# Mutating a nanobody against a bacterial peptidylprolyl isomerase

The target is a peptidylprolyl isomerase from a Pseudobdellovibrionaceae bacterium.

Target sequence: MNQPFKVFHILVKHEYEAQDVIKKIHEGMSFTQAAIKFSTCSSARDGGALGSYKPGRFVETFDEAVTVMPMDTISPPIRTQFGFHIILKK

Starting nanobody, numbered sequentially along the chain: QVQLQESGGGLVQAGGSLRLSCAASGTIEGILLWGWYRQAPGKEREFVATISNVDDTDYADSVKGRFTISRDNAKNTVYLQMNSLKPEDTAVYYCAVSLFPMRPGVESMDYWGQGTQVTVSS

Predicted structure:
Amino acid sequence: MNQPFKVFHILVKHEYEAQDVIKKIHEGMSFTQAAIKFSTCSSARDGGALGSYKPGRFVETFDEAVTVMPMDTISPPIRTQFGFHIILKK
Amino acid sequence: QVQLQESGGGLVQAGGSLRLSCAASGTIEGILLWGWYRQAPGKEREFVATISNVDDTDYADSVKGRFTISRDNAKNTVYLQMNSLKPEDTAVYYCAVSLFPMRPGVESMDYWGQGTQVTVSS
Repeated sequence: MNQPFKVFHILVKHEYEAQDVIKKIHEGMSFTQAAIKFSTCSSARDGGALGSYKPGRFVETFDEAVTVMPMDTISPPIRTQFGFHIILKK
Repeated sequence: QVQLQESGGGLVQAGGSLRLSCAASGTIEGILLWGWYRQAPGKEREFVATISNVDDTDYADSVKGRFTISRDNAKNTVYLQMNSLKPEDTAVYYCAVSLFPMRPGVESMDYWGQGTQVTVSS
């Protein structure tokens, strides 16, 4: 069985905001700093932490993205009913 | 902490309408999802309707076309307009909220109201 992993995210309202945040992370801003600065989710104060992955708990489109993305990378903007997410899998 | 207060329940005849309200207070800035759930005697609490922070809505099949969820962001209040009520809609209705991007199941909700009784007579 695969080892459990942790899920982090940054939630913004618009896709262009998500693209801007991705750019800042690629330019050297840490995911934690970006989450604190830009995310509208309560997890922002914990660097975007959502805890260990548990199948079936997250909304469908978020969950689908998490299951296919590589470890230690950030996702492209993922749209859900809450806005746009940038996901990190560790 | 978020506090939720439901109102608007009562007794109504089949075919009638009611409007439930749920006012939220406390640390409400992080709410991603508002929901209505209901529990009939002897049954498990079940999903009725949700509305997201961007006004995306979802409904249980049993209430689609009859119930409408909406919210007033300025008043931090969510509403459930219930039309064409049936005796099987009789239940305690609960308001709930989630702070995280979870599916709208009962176990995903972070805070709950105390509930308001809706009774639909034949």

No binding measurements enter this document, and every structure and effect in it is predicted.

## CDR2 at target Q81 and F82

Q: Binder V54, in CDR2, rests against target F82. Is the V54L mutant expected to keep, gain or lose binding?

A: It is expected to gain a great deal, and it becomes the current lead, the design on which the next mutant is built. L54 reaches target Q81 as well as F82, so the longer side chain probably covers this loop more fully. In CDR3, binder F100 shifts from target L50 to S42 and S43, and binder R103 settles against target G56.

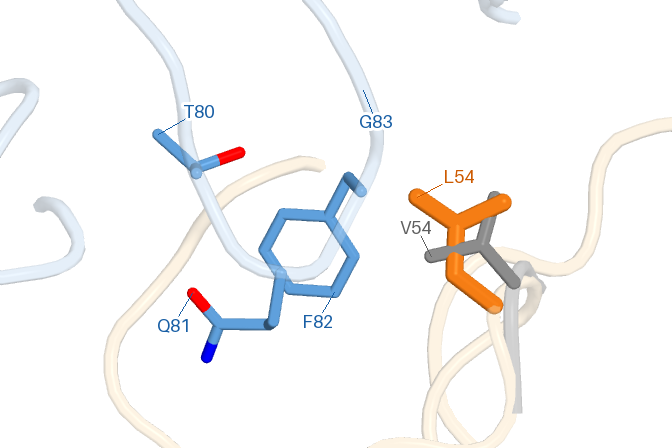
V54L beside target T80, Q81, F82 and G83, with the old side chain gray, the new one orange and the target residues blue. In every panel, a dashed line is a polar contact in that particular model; a bond that most other predictions lack is treated as absent in the text.

Q: Binder S52 hydrogen-bonds to the backbone of target Q81 and lies against Q81 and F82. With S52R, is predicted binding tightened or loosened?

A: Greatly loosened, by the look of the prediction, so S52 stays. The mutant cannot be placed reliably on the target, leaving no contacts to interpret. Arginine may simply be too large for a spot where serine sits close to the target backbone.

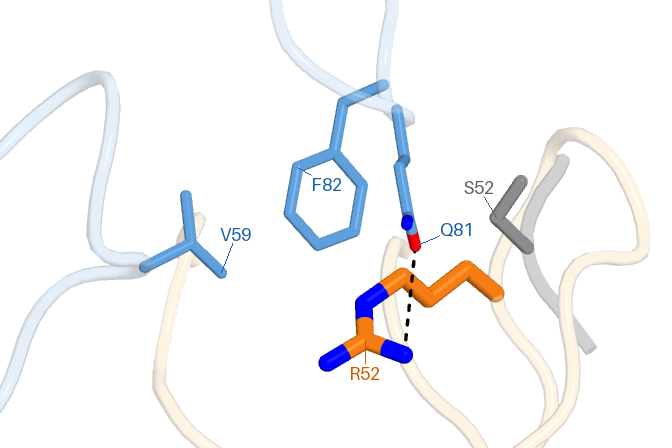
S52R with target V59, Q81 and F82.

## CDR3 and CDR2 at the target's F58 and F82 loops

Q: Binder M102, in CDR3, lies against target R57 and F58. Is the M102Y mutant modelled as a stronger binder?

A: Yes, it is modelled as stronger, and the current lead becomes V54L+M102Y. Y102 touches the same residues, while binder F100 regains target L50. A flat aromatic ring plausibly suits the neighbouring arginine and phenylalanine better than a flexible methionine does.

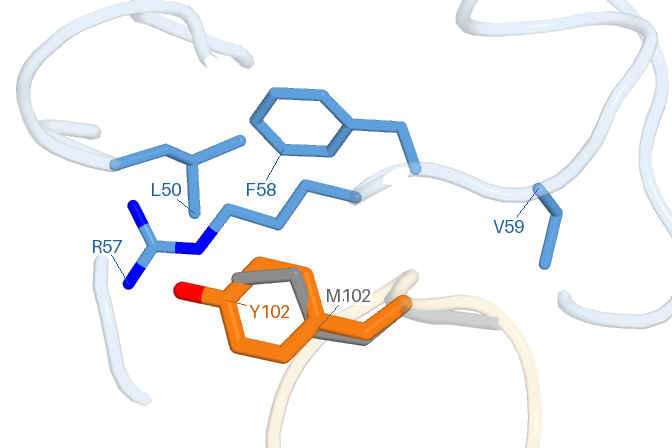
M102Y with target L50, R57, F58 and V59.

Q: In the current lead, binder L54 touches target K13, Q81 and F82. If I restore valine with L54V, does predicted binding go down?

A: Yes, predicted binding drops sharply, and L54 is kept. V54 only grazes target Q81 and F82, and a new backbone hydrogen bond from binder E29 to target S42 does not compensate. Leucine's extra reach seems to matter whether binder position 102 holds methionine or tyrosine.

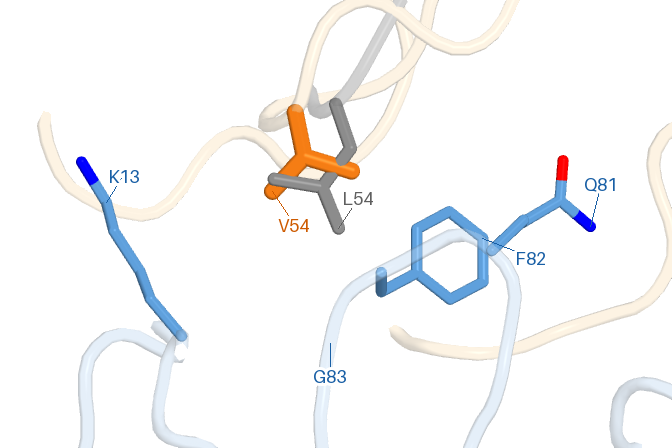
L54V with target K13, Q81, F82 and G83.

Q: Binder Y102 sits against target R57 and F58. Is the Y102L mutant predicted to be the better binder?

A: No, it is predicted to be worse, and Y102 remains. L102 still meets target R57 and F58, so the contacts alone do not explain the loss. As with methionine, the likely lesson is that hydrophobicity cannot stand in for a ring.

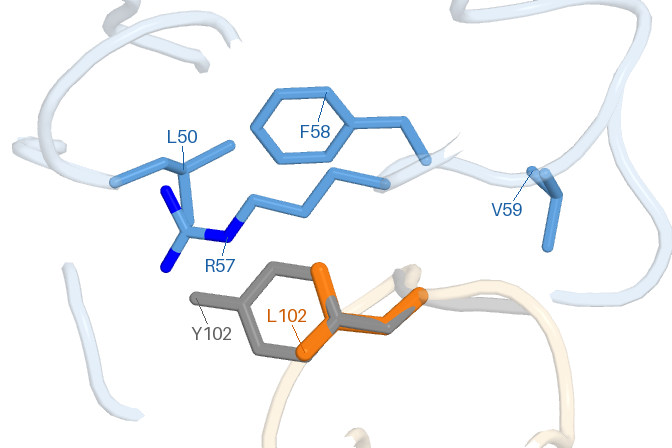
Y102L with target L50, R57, F58 and V59.

Q: Binder N53, in CDR2, leans on target F82 and hydrogen-bonds to its backbone. Does N53Y weaken or strengthen the modelled association?

A: It greatly weakens the modelled association and is dropped. Y53 keeps both interactions with target F82, and the only contact lost is the packing of binder R103 against target G56. That hardly accounts for so large an effect, though the bulky ring may be awkward to accommodate.

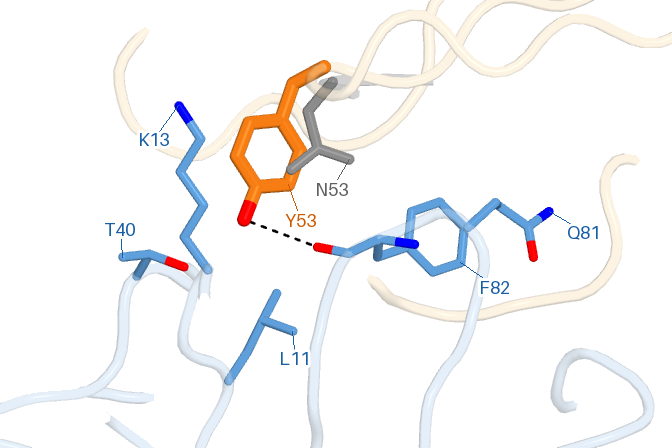
N53Y with target L11, K13, T40, Q81 and F82.

Q: Y102F removes the hydroxyl from the binder ring that touches target R57 and F58. Should we expect this mutant to keep, gain or lose binding?

A: It is expected to keep about the same binding, and the current lead retains tyrosine. F102 meets the same target residues, which suggests that the ring does the useful work and the hydroxyl adds little.

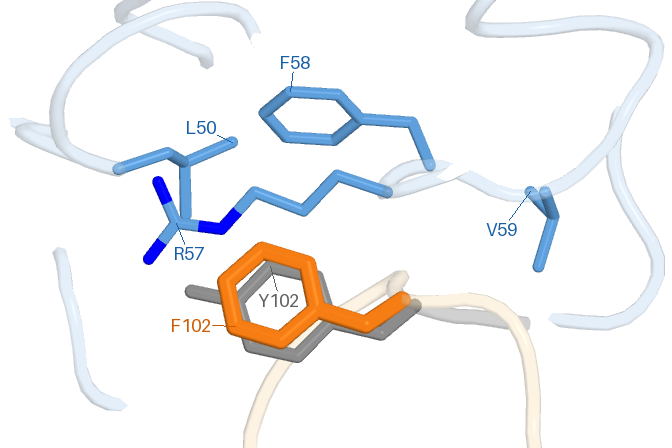
Y102F with target L50, R57, F58 and V59.

Q: Y102T puts a small polar side chain where the binder's ring meets target R57 and F58. Is computed binding tightened or loosened?

A: Loosened, as computed, so the current lead stands. T102 only brushes target R57, F58, V59 and F82, and is probably too short to replace the ring. Binder R103 gains a salt bridge with target D63, while binder F100 loses target S43.

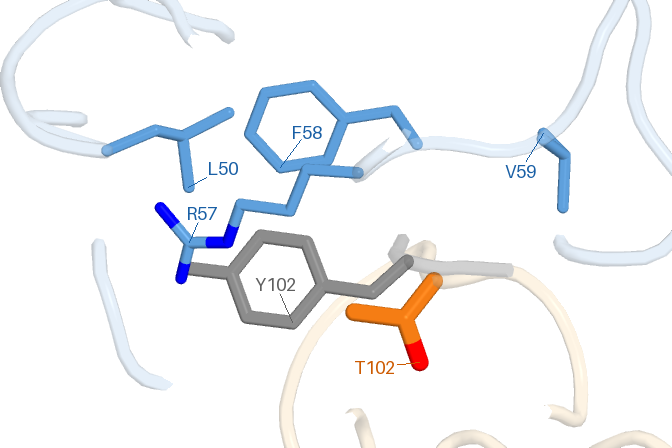
Y102T with target L50, R57, F58 and V59.

## CDR3 beside target R57

Q: Binder S108, further along CDR3, has no persistent contact with the target. Is the S108N mutant predicted to be a stronger binder?

A: Yes, it is predicted to be stronger, making V54L+M102Y+S108N the current lead. N108 lightly touches target R57, and binder R103 stops packing against target G56. These changes leave the gain largely unexplained. The longer polar side chain may help near target R57, or it may influence the shape of CDR3.

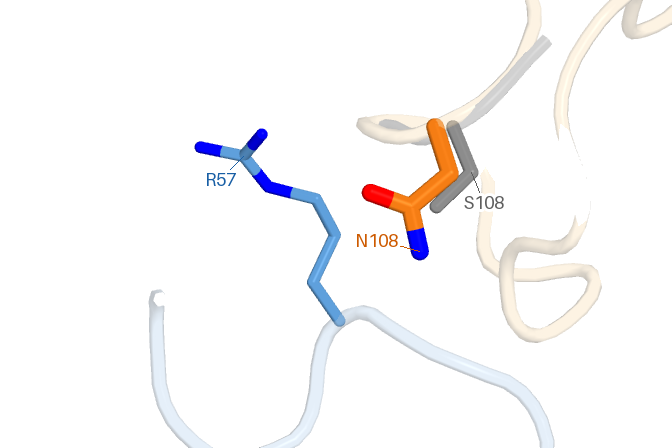
S108N with target R57.

Q: Binder R103 hydrogen-bonds to the backbone of target G56 and F58, pairs backbone to backbone with R57, and touches F58 and E60. If I reverse its charge with R103E, does predicted binding go down?

A: Yes, it is predicted to drop, so R103 stays. E103 keeps the backbone pairing with target R57 and touches V59, but the bonds to G56 and F58 disappear. Glutamate's side chain cannot donate hydrogen bonds as arginine's does, and its charge probably sits poorly near target E60 and D63.

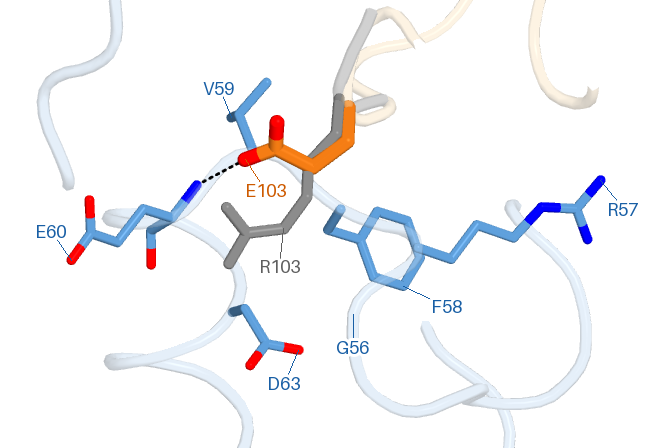
R103E with target G56, R57, F58, V59, E60 and D63.

## CDR3 in and around the pocket at target H9, L50 and H85

Q: Binder P101 nestles among target H9, L50, F58, F62, F82 and H85, with a backbone-to-backbone hydrogen bond to V59. Is the P101I mutant predicted to be the better binder?

A: No, it is predicted to be worse, and proline is kept. I101 preserves all those contacts, while binder F100 gains target C41 and binder R103 no longer packs against target F58. The contacts offer no clear cause, but proline's rigid ring may hold the loop in a shape that suits the pocket.

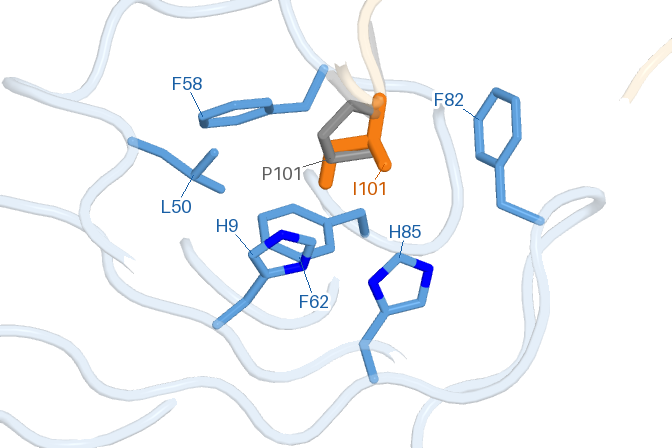
P101I with target H9, L50, F58, F62, F82 and H85.

Q: Binder F100 rests on target S43 and L50. Does F100L weaken or strengthen the predicted association?

A: It is predicted to do neither, and the current lead keeps F100. L100 only skims target C41, S42, S43 and L50, while binder L99 gains a backbone hydrogen bond to target S42. Perhaps that bond offsets the looser packing, or perhaps the ring contributes little.

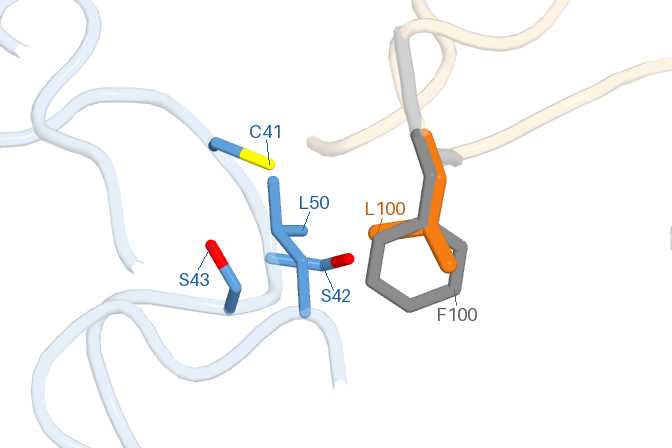
F100L with target C41, S42, S43 and L50.

Q: P101G removes the binder ring that sits among target H9, L50, F58, F62, F82 and H85. Is this mutant expected to keep, gain or lose binding?

A: It is expected to lose a great deal, and P101 remains. G101 makes only faint contact with target V59 and F82. Binder L99 also loses target S42, and binder R103 loses its bond to target G56 and its contact with E60. Glycine probably empties the pocket and slackens the loop, whereas isoleucine at least fills the space.

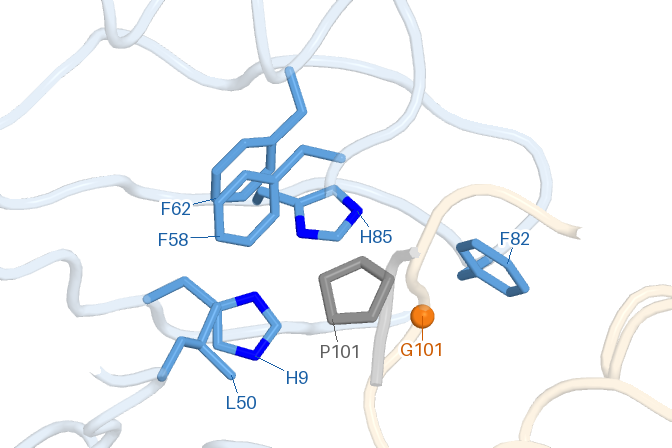
P101G with target H9, L50, F58, F62, F82 and H85.

Q: Binder Y102 lies next to the pocket, on target R57 and F58. With Y102R, is modelled binding tightened or loosened?

A: Modelled binding is loosened, so the mutation is set aside. R102 touches target R57 but not F58, bringing like charges close together. Binder P101 also loses target F58. Repulsion and the missing ring probably outweigh what binder R103 gains, namely packing against target G56 and a salt bridge with D63.

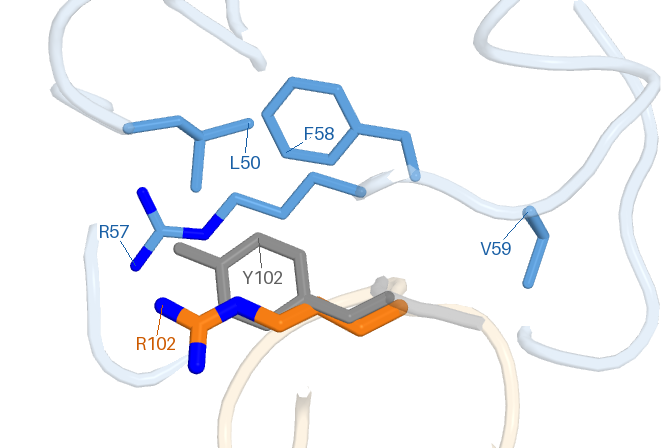
Y102R with target L50, R57, F58 and V59.

## CDR1 and CDR2 around target F82

Q: Binder L32, in CDR1, touches target L11 and F82. Is the L32F mutant computed to be a stronger binder?

A: No, it is computed to be far weaker, and L32 stays. F32 keeps those partners and adds target H9 and C41, but binder L99, F100 and R103 lose their packing against target S42, S43 and F58, respectively. The larger ring may win its own contacts by nudging CDR3 out of place.

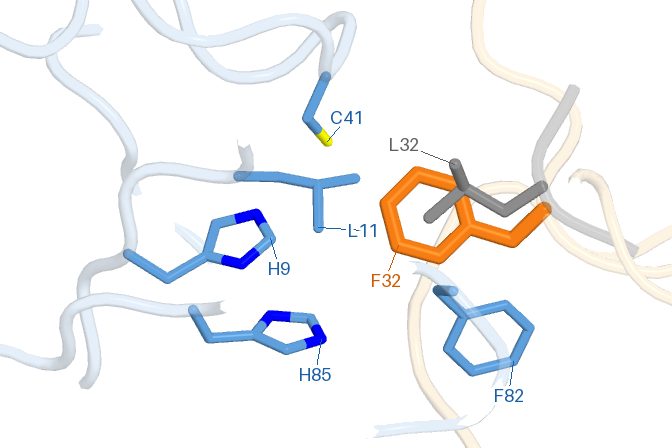
L32F with target H9, L11, C41, F82 and H85.

Q: In the current lead, binder L54 lies against target Q81 and F82. If I introduce L54Y, does predicted binding go down?

A: Yes, predicted binding falls, and leucine is retained. Y54 keeps target F82 and reaches K13 and G83 but gives up Q81, while binder F100 gains target C41 and S42. Since valine also does worse, this position appears to need a close match in size and shape.

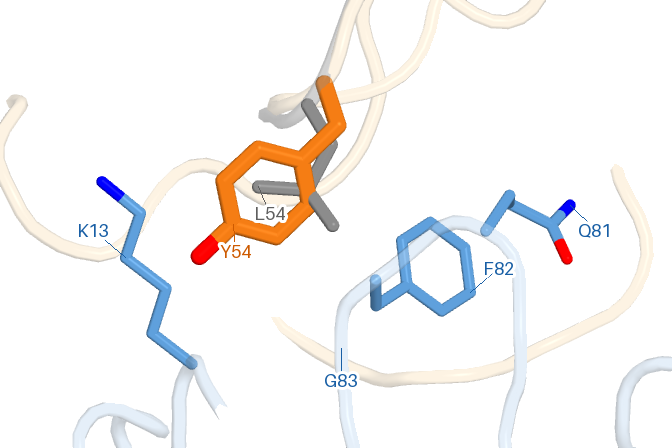
L54Y with target K13, Q81, F82 and G83.

## The whole interface

The best design overall is V54L+M102Y+S108N, which is predicted to bind far better than the starting nanobody and has a confidently modelled interface.

Final sequence: QVQLQESGGGLVQAGGSLRLSCAASGTIEGILLWGWYRQAPGKEREFVATISNLDDTDYADSVKGRFTISRDNAKNTVYLQMNSLKPEDTAVYYCAVSLFPYRPGVENMDYWGQGTQVTVSS

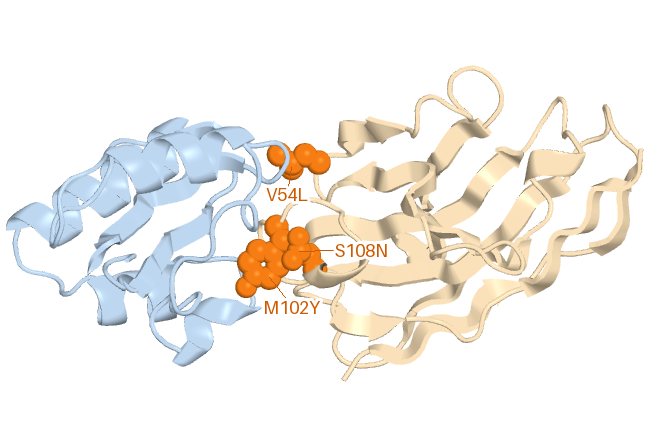
The final complex, with the target pale blue, the binder pale orange and the side chains changed by V54L+M102Y+S108N as orange spheres.

The predictions favor a binder that fills the pocket at target H9, L50 and H85 with P101 and holds the loops on either side. Along target G56 to E60, they favor an aromatic ring at binder position 102, either tyrosine or phenylalanine, and arginine at 103 to bond with the target backbone. Asparagine is preferred to serine at binder position 108 for unclear reasons, and position 100 accepts phenylalanine or leucine. Around target F82, they favor leucine at binder positions 32 and 54, together with the compact, hydrogen-bonding S52 and N53.

On the binder, the predictions argue against bulky replacements at 32, 52 and 53, valine or tyrosine at 54, and isoleucine or especially glycine at 101. They also disfavor losing the ring at 102, placing a positive charge there beside target R57, or putting a negative charge at binder position 103.